Researcher: This site on a universal stress protein from Comamonadaceae poses a mixed chemical problem: a strand edge with backbone groups to satisfy, hydrophobic side chains to cover, and charged residues around them.

The target sequence is: MYQRIIVPVDGSQTSNQALATALGLARESGGRVRLVHVVEEMAYLTGYDQFGGYAGDLQKIMRETGAGILASGVATAREAGVEAEEVLYDNLGERLPEVVADEARRWNADLIVVGTHGRRGVGRILMGSGAEQIVRMAPVPVLVIRSPRADAGEAAKT

The starting minibinder, 86 residues long, is: HPPRPFLVVTIDLEINPDRDDDDGPVEEVEYIVFFELLPGEDKEELDEEGRRLAERLIRVYRKLYKLISASYYLEFEPVVNDDDNQ

The two are predicted to dock like this:
Amino acid sequence: MYQRIIVPVDGSQTSNQALATALGLARESGGRVRLVHVVEEMAYLTGYDQFGGYAGDLQKIMRETGAGILASGVATAREAGVEAEEVLYDNLGERLPEVVADEARRWNADLIVVGTHGRRGVGRILMGSGAEQIVRMAPVPVLVIRSPRADAGEAAKT
Amino acid sequence: HPPRPFLVVTIDLEINPDRDDDDGPVEEVEYIVFFELLPGEDKEELDEEGRRLAERLIRVYRKLYKLISASYYLEFEPVVNDDDNQ
């Protein structure tokens, strides 16, 4: 019975679909979700640009963006009647697949729900490296949700 | 290392994402669940768990969207990236 569900979130439509699915499952079980956001490694690498190393400014912006993503996800969970927790990882060297696997152990999760983009390869699924690494590292079942290209028209407005 | 065996549950849905438009487009959505088969675990018990989860996901999606059709199937497969198949 899936009552403690980890959902990595990054503000994308795919991660929003993953959250909606996880909330549906948790509502049926009377369970809860933990939303996880990891600041992208790229935010740290740009700190040494030729304008004097503004890594602190970019990292602060990315941290604030991540906090907003988590707050929005918590609000969505609250509207669905599902208890939600959040955690932000913003340290150099913290990678999403490792963080998610560690959170699953520490928080005693029983499911991880993660979105991925598109289809690839000859096999039915050739996931992006993040989702594939989560599947290999996770101590619990992993639900991968592929984003249909149906929202491509909406994305084209940007 | 030998490949790690997984039960892989594939769930194929057709949905109308606009619940208020009966003539809206039909979209295909795919969900895949991975359950590692641990040493000593019973394949038949894991298969039953995979089927129960697939049916719950279909039920959840019926509440979220206008569900046109749903099917699922289960396979026991190793989950490796292409590097590990050598």

How do they meet?

Modeller: The binder's second strand pairs with target V142, V144 and R146, while its first helix lies against the target helix bearing L25. Every structure and outcome here comes from computation, and none from a laboratory measurement. Each round mutates the current lead, the best binder so far.

Researcher: What does R to F at position 4, in the first strand, do?

Modeller: It is expected to hurt badly. Binder R4 rests against target R136 and hydrogen-bonds to its backbone, whereas phenylalanine finds no lasting contact. The ring cannot donate that hydrogen bond, which probably contributes. The starting design stays the lead.

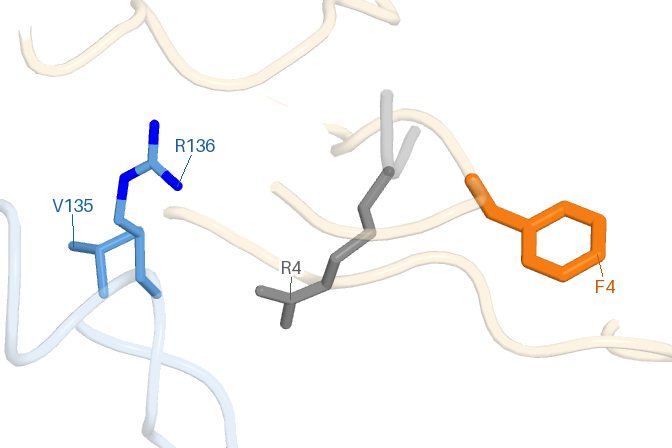
R to F at position 4 near target V135 and R136, with the old side chain gray, the new one orange and target residues blue. Dashes in these pictures mark polar contacts in a single prediction; only those that persist from model to model count as bonds in the text.

Researcher: How about E to D at position 28, in the second strand, with L to K at position 57, in the helix?

Modeller: That pair should hurt severely. Binder E28 only grazes target P148, but binder L57 nestles against target L25 and L143. The variant has no reliable placement, so its contacts are unknown. Burying a charge between leucines is a plausible cause, though the mutations are not separated.

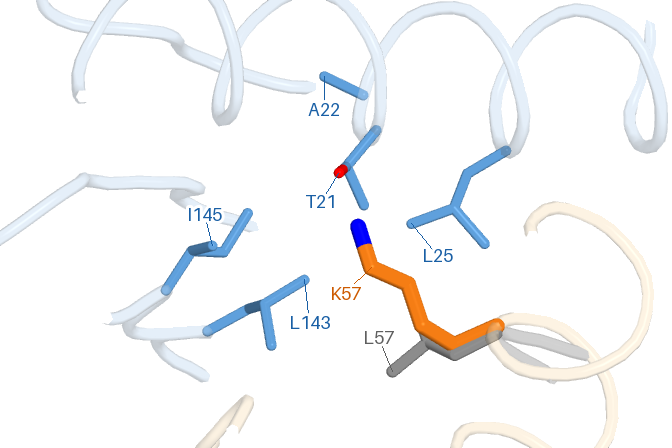
L to K at position 57, with the variant laid onto the earlier design's pose, near target T21, L25, L143 and I145.

Researcher: And F to S at position 6 with E to N at position 30?

Modeller: These strand mutations are expected to hurt greatly. Binder F6 covers target V135, a contact the small, polar serine loses. At binder position 30, asparagine keeps the backbone pairing with target R146 but trades the salt bridge for a hydrogen bond and packing. Either change could contribute.

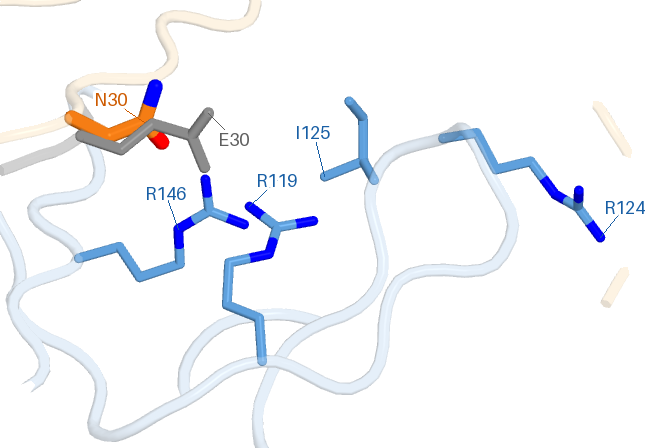
E to N at position 30, near target R119, R124, I125 and R146.

Researcher: What comes of L to F at position 53, in the helix?

Modeller: Little change is expected, so leucine stays. Binder L53 touches target Y2, and the larger ring also reaches target L111 and L143. Meanwhile, binder I32 and F34 lose contact with target I125 and M127 respectively, which may cancel the gain.

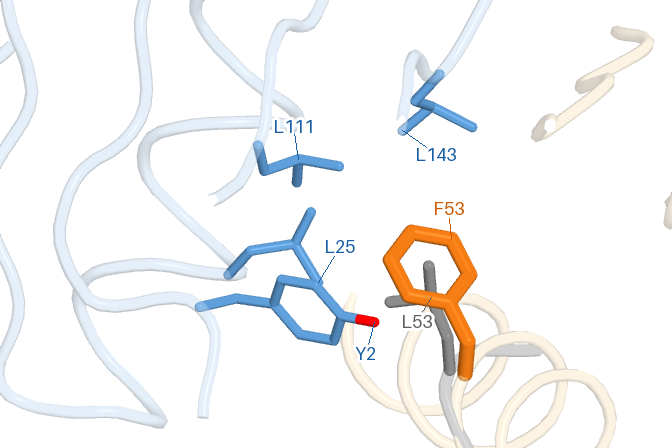
L to F at position 53, beside target Y2, L25, L111 and L143.

Researcher: What about V to F at position 80, in a loop?

Modeller: This is expected to help, and it becomes the current lead. Valine has no stable partner, while phenylalanine lies against target E132, V135 and R136. Its reach likely lets it cover the target valine and the carbon stretches of the charged side chains. Binder I32 also gains contact with target R146, and binder L53 with target L25.

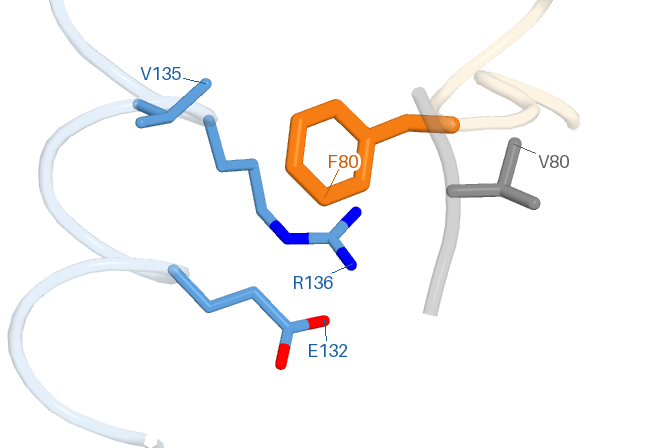
V to F at position 80, beside target E132, V135 and R136.

Researcher: On that lead, how do F to E at position 6 and R to M at position 56 fare?

Modeller: They are predicted to hurt, and neither is kept. Glutamate gives up the contact with target V135. In the helix, methionine touches target L25, E28 and S29, but cannot reproduce arginine's salt bridge to that E28 or its hydrogen bond to the L25 backbone. Binder L53 and L57 lose some packing too. The cost could come from either mutation.

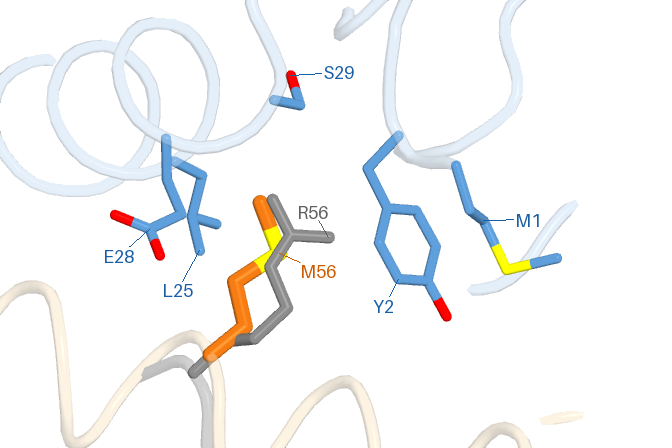
R to M at position 56, near target Y2, L25, E28 and S29.

Researcher: Take L to R at position 64, in the helix, with V to L at position 79, in the third strand.

Modeller: Together they should help, and both join the current lead. Binder L64 only brushes target R27, and neither its replacement nor either residue at position 79 holds a steady contact. Elsewhere, binder V29 gains target I145, binder K63 loses its salt bridge to target E28, and binder F80 loses target E132. These contacts do not explain the improvement.

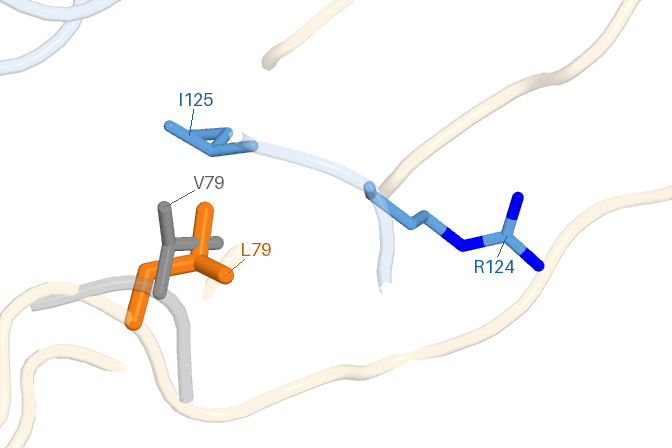
V to L at position 79, near target R124 and I125.

Researcher: What follows from F to K at position 35, in the second strand?

Modeller: Expect it to hurt. Both side chains touch target P141, but a flexible, charged lysine probably covers proline less well than a flat ring does. Along the strand, binder V29 and V33 lose their packing with target I145 and L143, and binder E30 loses a salt bridge to target R120. Phenylalanine stays.

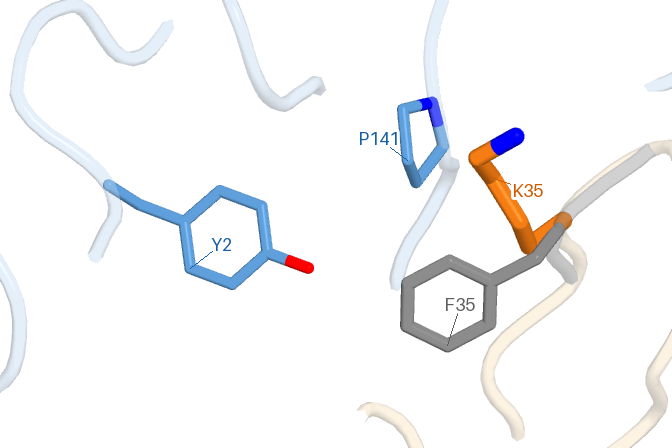
F to K at position 35, near target Y2 and P141.

Researcher: And E to Q at position 30 alone?

Modeller: It is expected to make no real difference, so the lead holds. Glutamate forms salt bridges with target R120 and R146, while neutral glutamine keeps only the backbone pairing with R146. The charge therefore seems dispensable. That casts suspicion on the serine at binder position 6 in the earlier pair, although asparagine and glutamine need not behave alike.

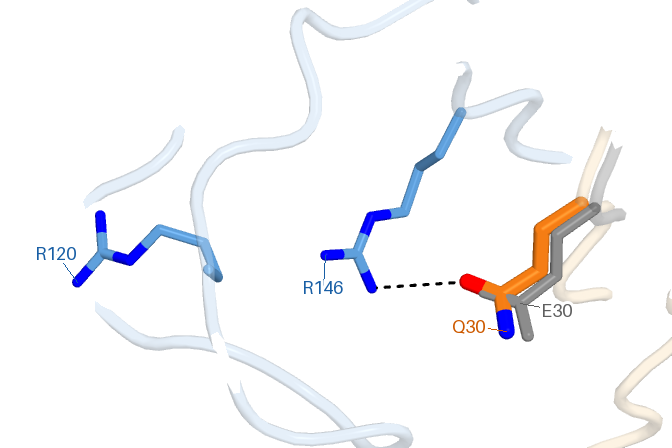
E to Q at position 30, beside target R120 and R146.

Researcher: Next door, what does Y to L at position 31 do?

Modeller: It is predicted to help, giving a new lead. Tyrosine hydrogen-bonds to target T21 and touches target T21, L143 and I145, while leucine retains only I145. However, binder Y61 now packs against and hydrogen-bonds to target T21, and binder R64 reaches target A20. The smaller side chain may make room for the helix to settle.

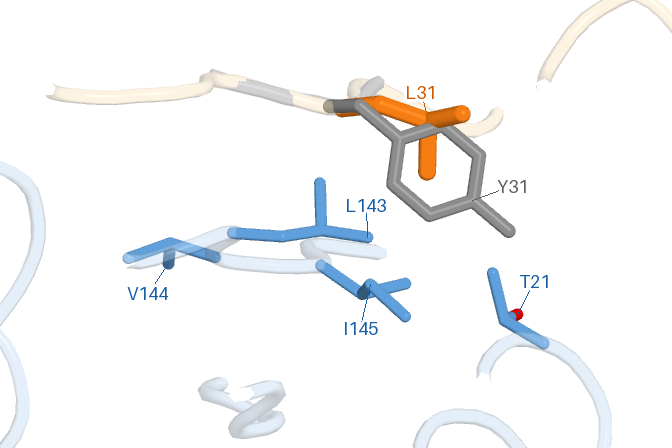
Y to L at position 31, near target T21, L143, V144 and I145.

Researcher: How does E to D at position 49, in the helix, compare with that lead?

Modeller: It should neither help nor hurt, and is not adopted. Glutamate touches and hydrogen-bonds to target Y2, and the shorter aspartate loses both interactions. New salt bridges, from binder E27 to target R149 and binder E77 to target R124, may compensate.

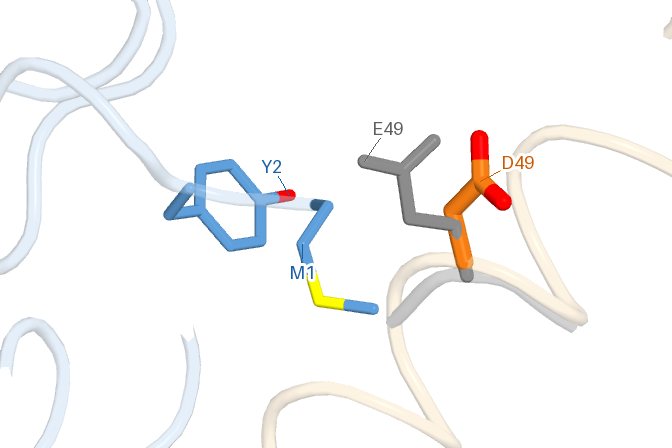
E to D at position 49, near target M1 and Y2.

Researcher: What about F to Y at position 34 with E to A at position 75?

Modeller: This round is expected to hurt a great deal. In the second strand, binder F34 sits among target I125, L126, V135 and V144 and pairs with the target V142 backbone. Tyrosine keeps only I125, and the binder shifts, losing hydrogen bonds to target R136 and R146. Position 75, in the binder's third strand, has no steady contact either way. A hydroxyl entering a hydrophobic pocket is the likelier cause, but it is not isolated.

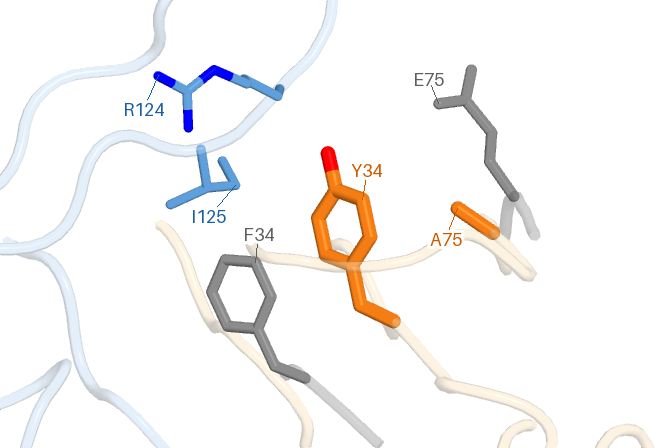
F to Y at position 34 and E to A at position 75, with the old binder laid onto the new pose, near target R124 and I125.

Researcher: How does L to F at position 53 fare on the current lead?

Modeller: The prediction is again roughly level. Phenylalanine keeps leucine's contacts with target Y2 and L25 and adds target L111, while binder V33 loses target L143. The extra bulk seems tolerated without benefit, and leucine remains.

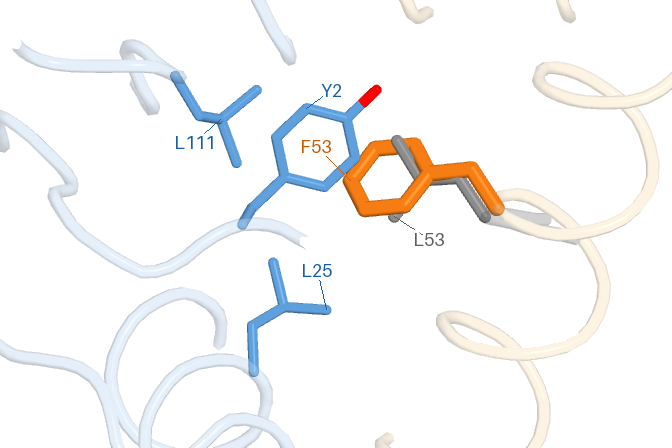
L to F at position 53, beside target Y2, L25 and L111.

Researcher: And V to D at position 26, in a loop?

Modeller: No appreciable effect is expected. Neither residue engages the target consistently, which may be why a charge is tolerated. Binder T10 and E75 gain polar contacts with target R124, but the lead is unchanged.

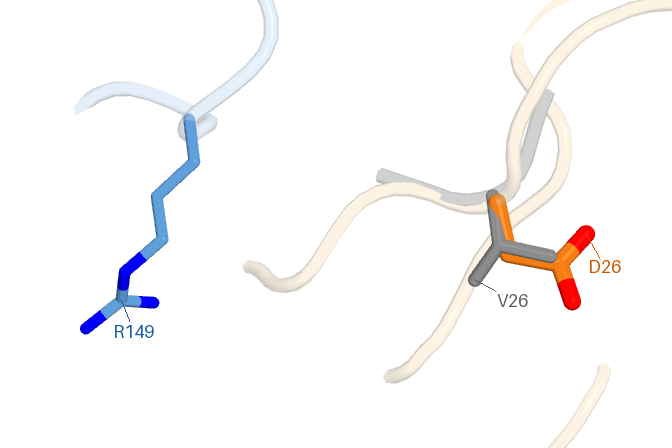
V to D at position 26, near target R149.

Researcher: What does V to M at position 8, in the first strand, bring?

Modeller: It should leave things much as they are, so valine stays. The longer methionine reaches target R124, where valine has no lasting contact. Touching a flexible, charged side chain may simply add little.

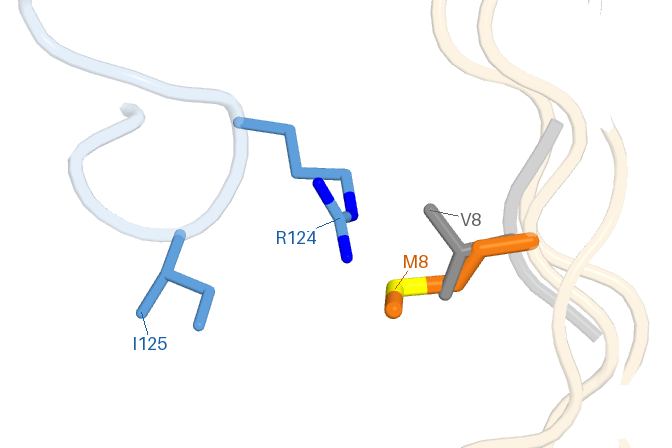
V to M at position 8, near target R124 and I125.

Researcher: How about F to I at position 80?

Modeller: It is expected to be about neutral, and the lead stands. The ring's packing against target V135 and R136 gives way to a backbone hydrogen bond to R136, which binder L79 now touches too. An aromatic ring thus seems optional here, perhaps because the loop can adjust.

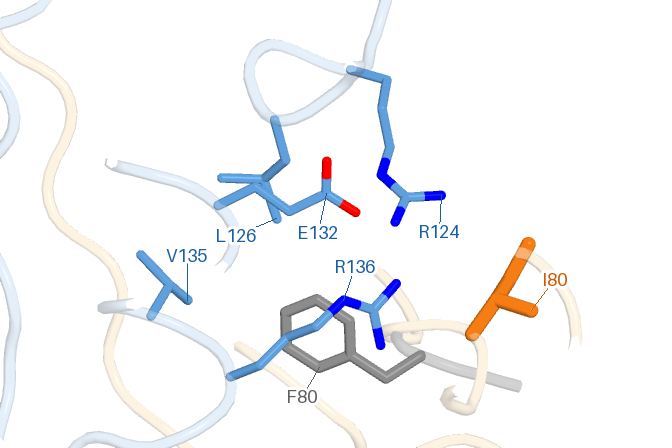
F to I at position 80, near target E132, V135 and R136.

Researcher: Which design comes out best overall?

Modeller: The one carrying Y to L at position 31, L to R at position 64, V to L at position 79 and V to F at position 80. It is predicted to be far better than the start, with a confidently modelled interface.

Its sequence is: HPPRPFLVVTIDLEINPDRDDDDGPVEEVELIVFFELLPGEDKEELDEEGRRLAERLIRVYRKRYKLISASYYLEFEPLFNDDDNQ

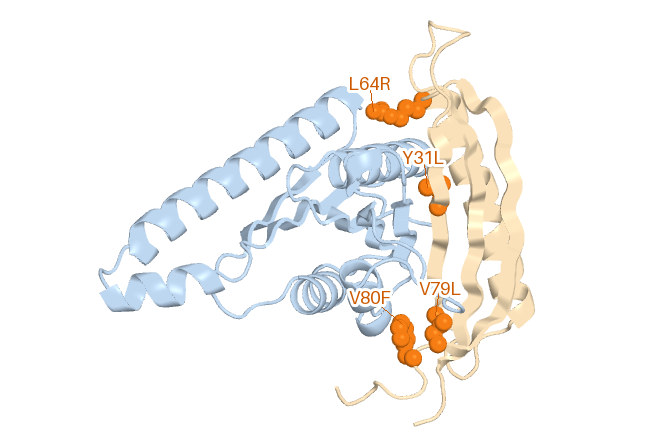
The whole final complex, with the target pale blue, the binder pale orange and side chains that differ from the start as orange spheres.

Researcher: So what does this target want from a binder?

Modeller: The predictions favor a strand whose positions 30, 32 and 34 pair with the backbone of target R146, V144 and V142. Along it, they favor leucine over tyrosine at 31, phenylalanine at 34 in the hydrophobic pocket, and phenylalanine at 35 against target P141.

On the binder's helix, they favor hydrophobic residues at 53, 57 and 60 around target L25, tyrosine at 61 beside target T21, and positive side chains at 56, 59 and 63 facing target E28. Near target V135 and R136, they favor binder R4 and F6, with phenylalanine or isoleucine at 80.

Binder positions 8, 26, 30 and 49 allow some variation. The predictions argue against phenylalanine at 4 and lysine at 35 and, less certainly because those mutations come in pairs, against polar or charged groups at 6, 34 and 57.